# Designing a minibinder for a Bifidobacterium PTS IIA subunit

A histidine on a β-strand, flanked by loops and an arginine-rich helix, marks the binding site on this target, the PTS sugar transporter subunit IIA from Bifidobacterium. The binder is a helical protein of 76 residues. All structures and outcomes here come from computer prediction, with no laboratory measurement behind them.

Target sequence: MRAITEWDPDLGMTPVDVFGFFDWATDRLRGMGLVRDPDRLREQLMAREAAGSTLVDTDLANPHAQTSEVRGCLLFYTKLRDPIQRWDGRHDVDRILITLLPEEPEGEDMARLRMLYRHMADEVFMKVLQAGTDRDVQQILLTEGK

Starting binder: MENLTKEEALKRLERIVKLIEELYEFGGKDTDKAKEIASKAEEIFEKFEDSEIKEVYEEHEKAMEKQFIEAIDNFS

Computed backbone of the complex, before any changes:
């Protein structure tokens, strides 16, 4: 499982909406050789968000998809300088954890994802994702997925 | 924090319910189960938002933690 963090990236436009964020993120991941078709992945992420907001605790978005567009499990965490306004029509969000699963994931990656979701119920872990420093977020996503 | 207010207990319950829904939808792809959990959680929230009984919130939190473990085990 691979974890990538982007801290205060230049998205090219302000303000950015949910579509613009997914457009940037999927293109960024394609540029890293991690996503095959960024437009298809963007459509999948938009469809998931439309089916029900992925906000956790009102301040961390956790968009996710199982998709043929990735080869392995992928965590893509972004901290924005300027929040995306009204992510779910109500709450502004500046921290987004995109979680991607391939169509046929390996057992070790599934175990790490199960630990990630288990840790997201933990107050200390979530406080790092919601308000932690660049280094602390990198540490908990790299070390554990935990 | 060992001292939970009613508001804090409801917030924790909401987080756990949200994670359960996402685990069934994402890993298990069981949208019917996710809808069932969401419906049950809404009934719990409505019933206990008007309640002053802290112990009842704690019992429901424990029950939801058990369901969370089951959702994690189903995520495969």

Each variant is built on, and compared with, the best design so far, called the parent sequence. Changes always refer to the binder.

1. What happens to binding if we go with K18R, E22V and K33I? It is predicted to improve. On helix 1, Val22 keeps the glutamate's contact with the target's His64 and adds Tyr117, while Arg18 hydrogen-bonds to the target's Ser53 and Leu55 backbone. On helix 2, Ile33 meets the target's Arg114 and Arg118, where lysine had no steady partner. Nonpolar side chains plausibly suit these rings and arginine stems, but the binder also repositions, and no change can take sole credit. All three are carried forward.

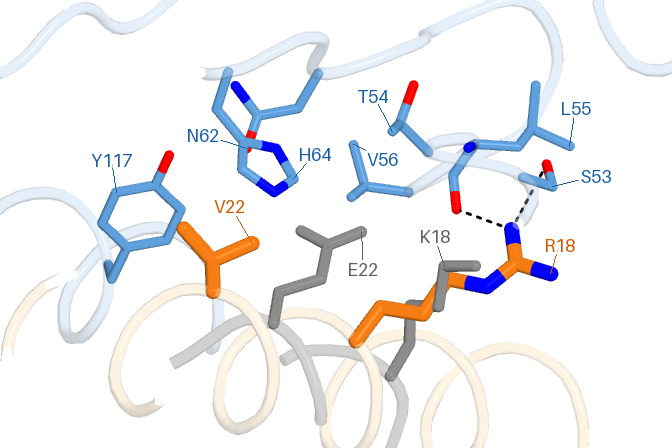
K18R and E22V near the target's Ser53, Leu55, His64 and Tyr117, with old side chains gray, new ones orange and target residues blue. These views use one predicted model apiece and draw its polar contacts as dashes; a bond that most other predictions lack is treated as absent in the text.

2. How would I16L and K29G change the binder's engagement with the target? They strengthen it in the model. Leu16 on helix 1 reaches the target's Ala121, which isoleucine did not. Loop position 29 makes no lasting contact either way, though glycine may ease the turn. Their shares cannot be separated, and both join the parent sequence.

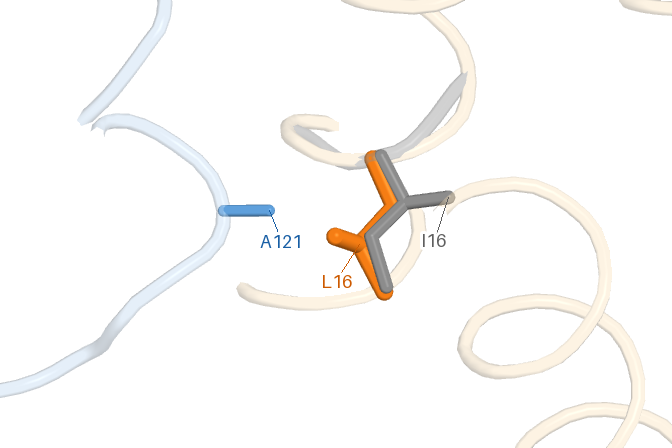
I16L beside the target's Ala121.

3. Should I expect R15M, L19V and I33T to leave binding intact, or change it? Change it, much for the worse, by prediction. Met15 on helix 1 gives up arginine's salt bridges to the target's Asp57 and Glu123. Val19 loses the target's Ala121, and Thr33 keeps Arg118 but loses Arg114 and Met115. Thinner hydrophobic packing may compound the lost charge pairs. The parent sequence stays.

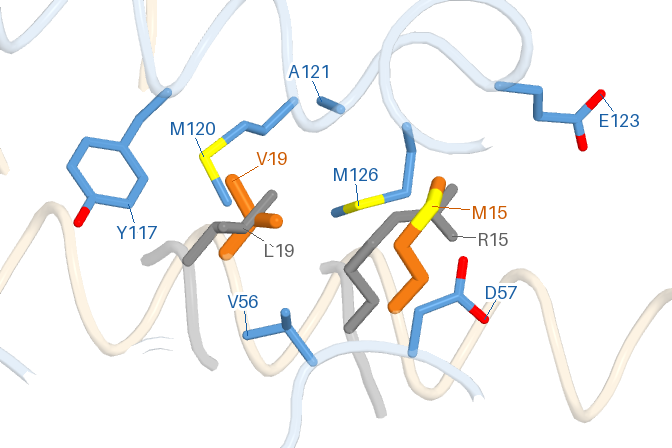
R15M and L19V among the target's Asp57, Tyr117, Met120, Ala121 and Glu123.

4. Would you expect K40V and I69E to loosen this binder's hold? Yes, the modelled hold loosens, so neither is kept. Lys40 on helix 2 only grazes the target's Ala121, and valine falls away from it. Position 69 on helix 3 is off the interface in both forms. The binder's Lys11 loses its salt bridge to Asp57, but the local contacts offer little explanation.

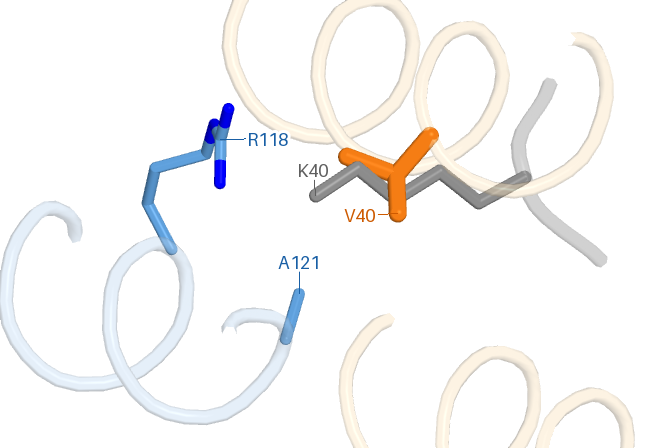
K40V near the target's Arg118 and Ala121.

5. What is the verdict on E21K, D32E and K40V? Strongly unfavourable, with much weaker predicted binding. Glu32 on helix 2 gains a salt bridge to the target's Arg118, which aspartate lacked, while Lys21 on helix 1 and Val40 find no steady partner. Elsewhere the Lys11 bridge to Asp57 disappears. The size of the drop is unexplained, but a new salt bridge evidently guarantees nothing. The variant is dropped.

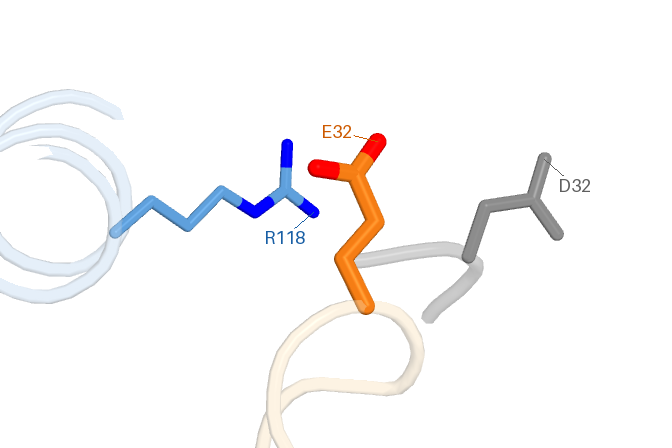
D32E and the target's Arg118, with the old binder overlaid on the new pose.

6. What happens to binding with R15M, R18V and G28W? Very little, according to the prediction, and the parent sequence stands. Met15 again forfeits the salt bridges, and Val18 trades backbone hydrogen bonds for contact with the target's Thr54 and Val56. In the binder's loop, Trp28 lies against the target's Leu101, Met110, Leu113 and Arg114, an area glycine scarcely reached. That added burial may offset the polar losses.

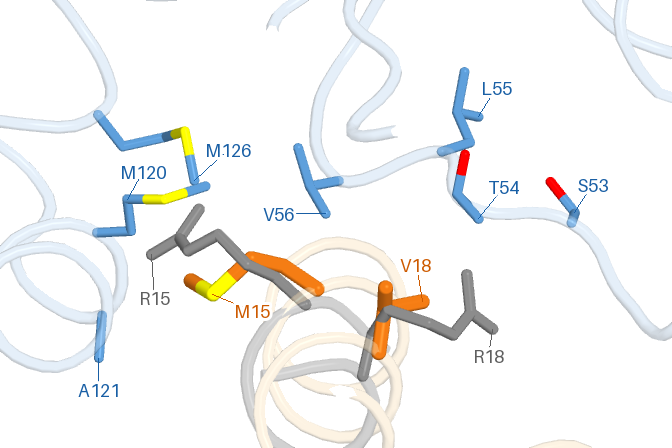
R15M and R18V near the target's Ser53 to Val56, Met120, Ala121 and Met126.

7. How would F26T and D30F alter engagement? They are predicted to weaken it. Phe26, at the end of helix 1, fills a pocket formed by the target's His64, Ala65, Gln66, Leu101 and Leu113. Threonine instead hydrogen-bonds to Arg48 and His64. Phe30 takes over much of the pocket from a previously unengaged loop position, and the binder resettles. A ring supplied from there apparently fails to compensate, and neither change is retained.

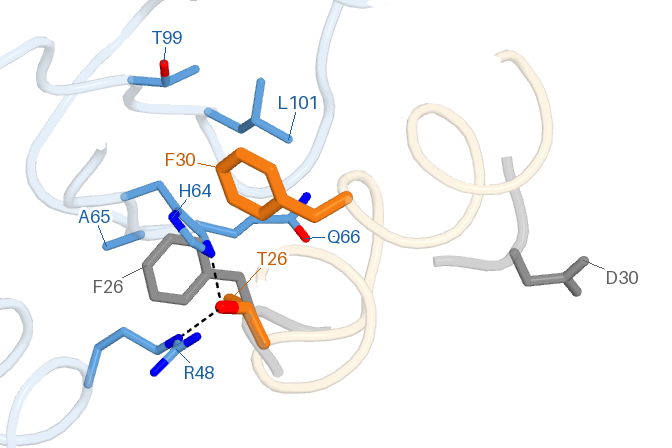
F26T and D30F around the target's Arg48, His64, Gln66 and Leu101, with the old binder overlaid on the new pose.

8. Should E21K and A63E leave binding intact, or change it? They leave predicted binding intact and are not adopted. Lys21 just brushes the target's Arg48, and position 63 on helix 3 stays clear of the target. This suggests that E21K alone does not account for variant 5.

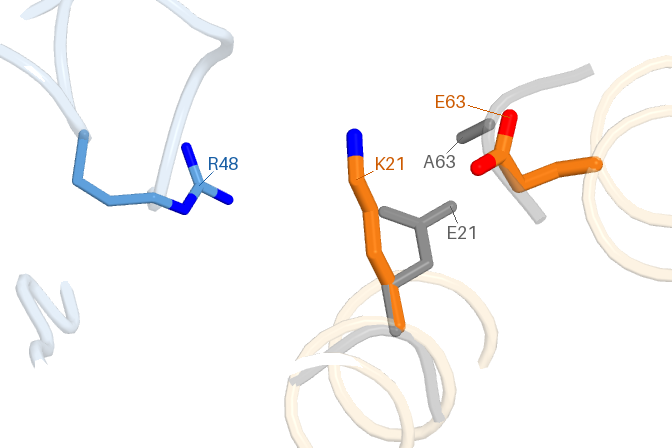
E21K and A63E, with the target's Arg48 drawn.

9. Would R18K and F45M loosen the hold? No, the computed hold is about the same, so the parent sequence remains. Lysine makes the same hydrogen bonds as arginine to the backbone of the target's Ser53 and Leu55. Position 45 on helix 2 is outside the interface. K18R therefore seems an unlikely source of the gain in variant 1.

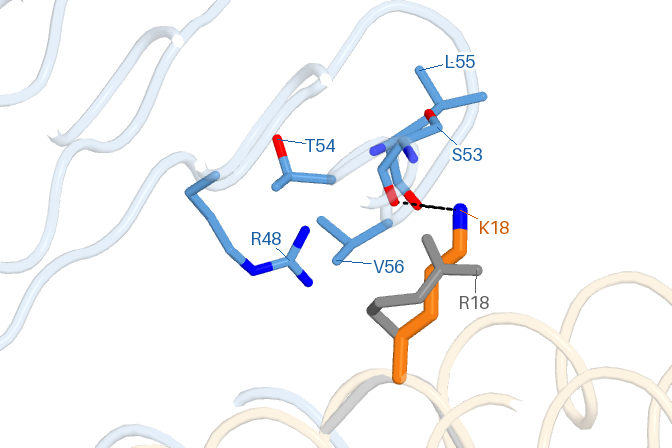
R18K beside the target's Ser53 to Val56.

10. What is the verdict on T31L, E36D and K40V? Neutral in the model, and none is kept. Leu31 in the loop loses threonine's contact with the target's Arg114, but the binder's Gly29 and Asp30 pick that residue up. Asp36 on helix 2 preserves the salt bridge to Arg118. Val40 skims Ala121 much as lysine did, so K40V is not consistently costly.

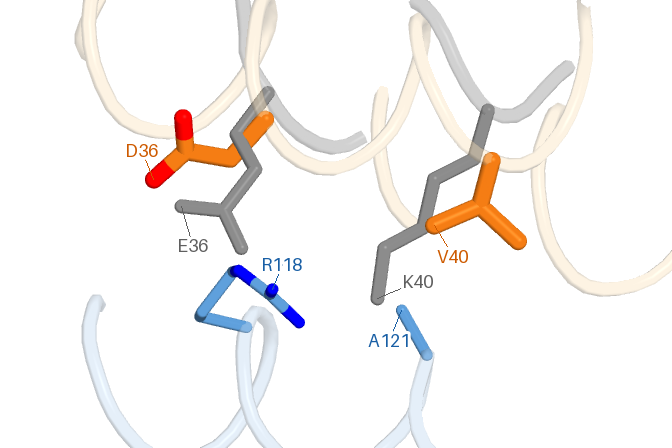
E36D and K40V near the target's Arg118 and Ala121.

11. What happens if we go with L19M and V22A? Predicted binding gets much weaker. Met19 keeps leucine's contacts with the target's Tyr117, Met120 and Ala121, and adds Val56. Ala22 still meets Tyr117 but no longer reaches His64. A gap beside the histidine or a poorer fit for flexible methionine could be responsible. Both changes are discarded.

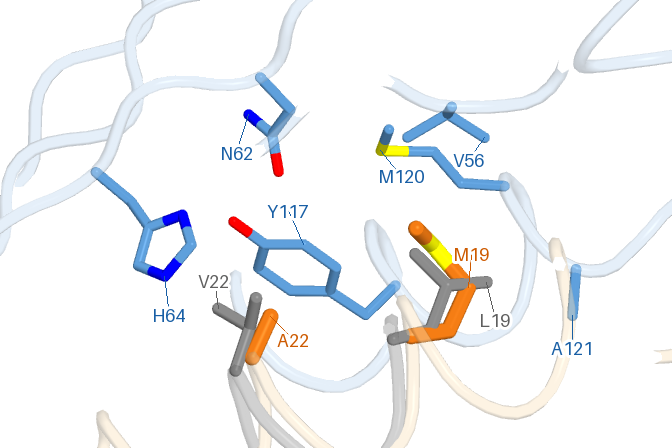
L19M and V22A against the target's Val56, His64, Tyr117, Met120 and Ala121.

12. How would R18Y, G28A and I37A affect engagement? The model leaves it essentially unchanged, and the parent sequence stays. Tyr18 exchanges arginine's hydrogen bonds for new ones to the target's Asn62 and His64, and rests against Thr54 and Val56. Ala28 touches the target's Arg114, while Ala37 on helix 2 loses Ala121. The Lys11 bridge to Asp57 also goes, so its loss need not bring a drop.

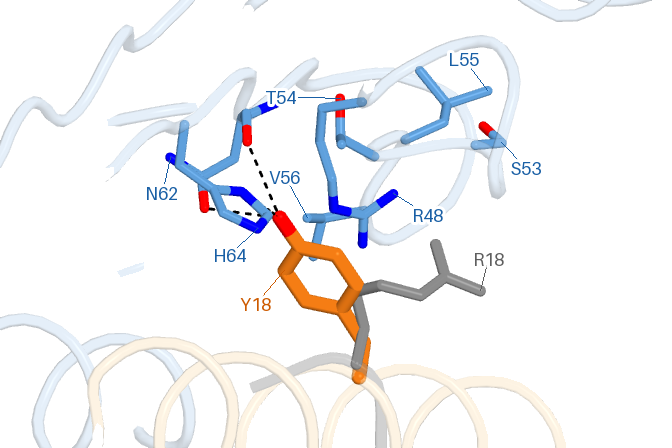
R18Y near the target's Thr54, Val56, Asn62 and His64.

13. Should I expect E25P and F26T to preserve binding, or change it? Expect a large predicted change for the worse. Pro25 loses glutamate's salt bridge to the target's Arg48 and its hydrogen bond to His64, and may distort the end of helix 1. Thr26 touches only Arg48, and the binder moves. Unlike variant 7, this one supplies no replacement ring, which may explain the steeper fall. It is set aside.

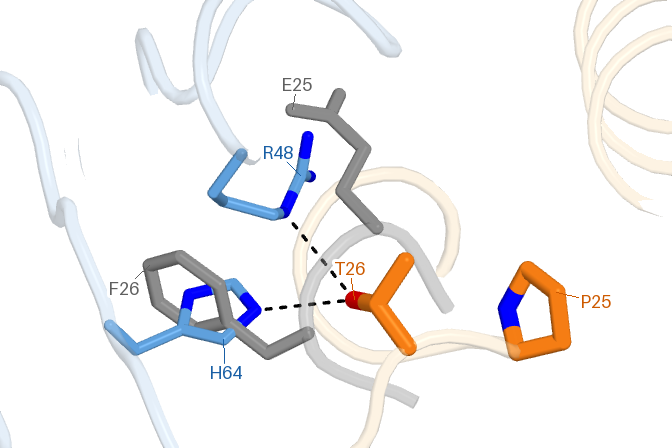
E25P and F26T near the target's Arg48 and His64, with the old binder overlaid on the new pose.

14. Would R15M and F26M loosen the hold? Yes, the predicted hold slackens, and neither is carried forward. Met26 reaches all of phenylalanine's partners plus the target's Thr99, though a flexible chain may fill the pocket less well than a flat ring. Met15 keeps Val56 and Met126 but lacks the salt bridges, so either change could contribute.

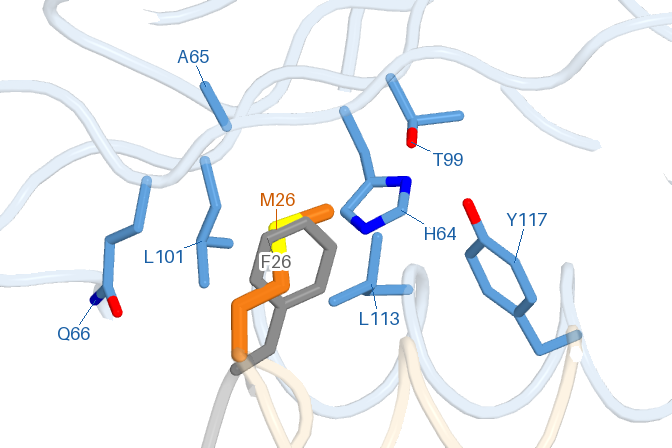
F26M among the target's His64, Ala65, Gln66, Thr99, Leu101 and Leu113.

15. What is the verdict on K11N, R15I and E25A? Unfavourable, with far weaker modelled binding. Asn11 loses the target's Asp57, Ile15 touches Val56 and Asp57 but cannot pair charges, and Ala25 abandons Arg48 and His64. Stripping salt bridges from both ends of helix 1 together probably explains the fall. The parent sequence is retained.

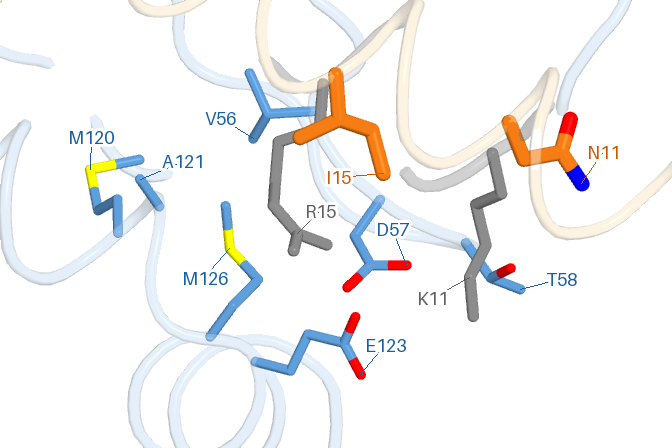
K11N and R15I near the target's Val56, Asp57 and Glu123.

16. What happens to binding with R12M and D73E? It is predicted to stay roughly level, and neither is adopted. Met12 on helix 1 still lies against the target's Glu123 but without arginine's salt bridge, and position 73 on helix 3 makes no steady contact. The binder's Glu8 no longer sits close to Glu123, which may relieve some repulsion.

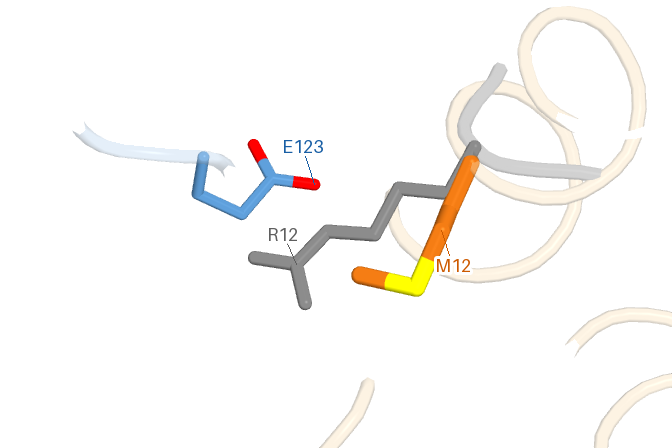
R12M beside the target's Glu123.

17. How would R12M and R18K together change engagement? They leave it about the same in the model, so the parent sequence stands. Met12 again touches the target's Glu123 without a charge pair, and Lys18 keeps the backbone hydrogen bonds to Ser53 and Leu55. The Arg12 salt bridge appears dispensable.

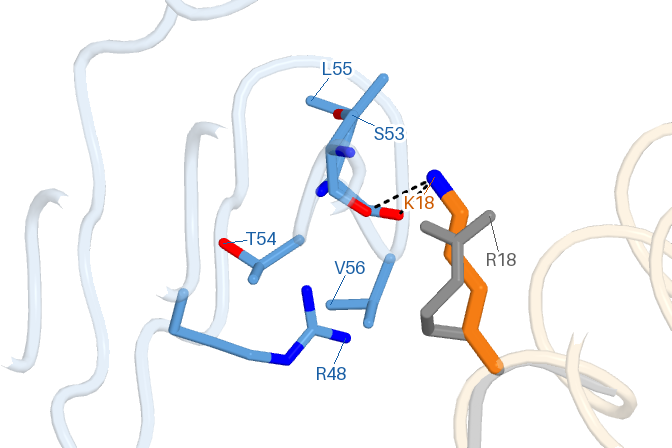
R18K with the target's Arg48 and Ser53 to Val56.

The best design overall is variant 2, carrying I16L, K18R, E22V, K29G and K33I. Its interface is confidently modelled, and it is predicted to bind far better than the starting binder.

Final binder: MENLTKEEALKRLERLVRLIEVLYEFGGGDTDIAKEIASKAEEIFEKFEDSEIKEVYEEHEKAMEKQFIEAIDNFS

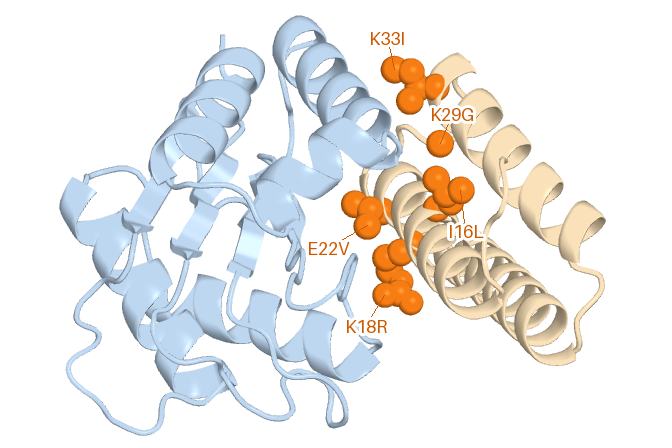
The final complex, with the target pale blue, the binder pale orange and side chains that differ from the start as orange spheres.

The predictions favor a hydrophobic core of binder residues: Phe26 in the pocket by the target's His64 and Leu101, Val22 against His64 and Tyr117, Leu19 and Leu16 by Ala121, and Ile33 along Arg114 and Arg118. Around it they favor complementary charges, with the binder's Arg15 and Lys11 facing Asp57, Arg15 also reaching Glu123, Glu25 facing Arg48, and an acid at position 36 facing Arg118. Positions 12 and 18 tolerate other side chains, and position 28 has room for a large ring.

Because these changes came in groups, the lessons for single positions are inferences. The predictions argue against shrinking the side chains at 19, 22 or 33, replacing the ring at 26, placing proline at 25, or removing several salt bridges at once.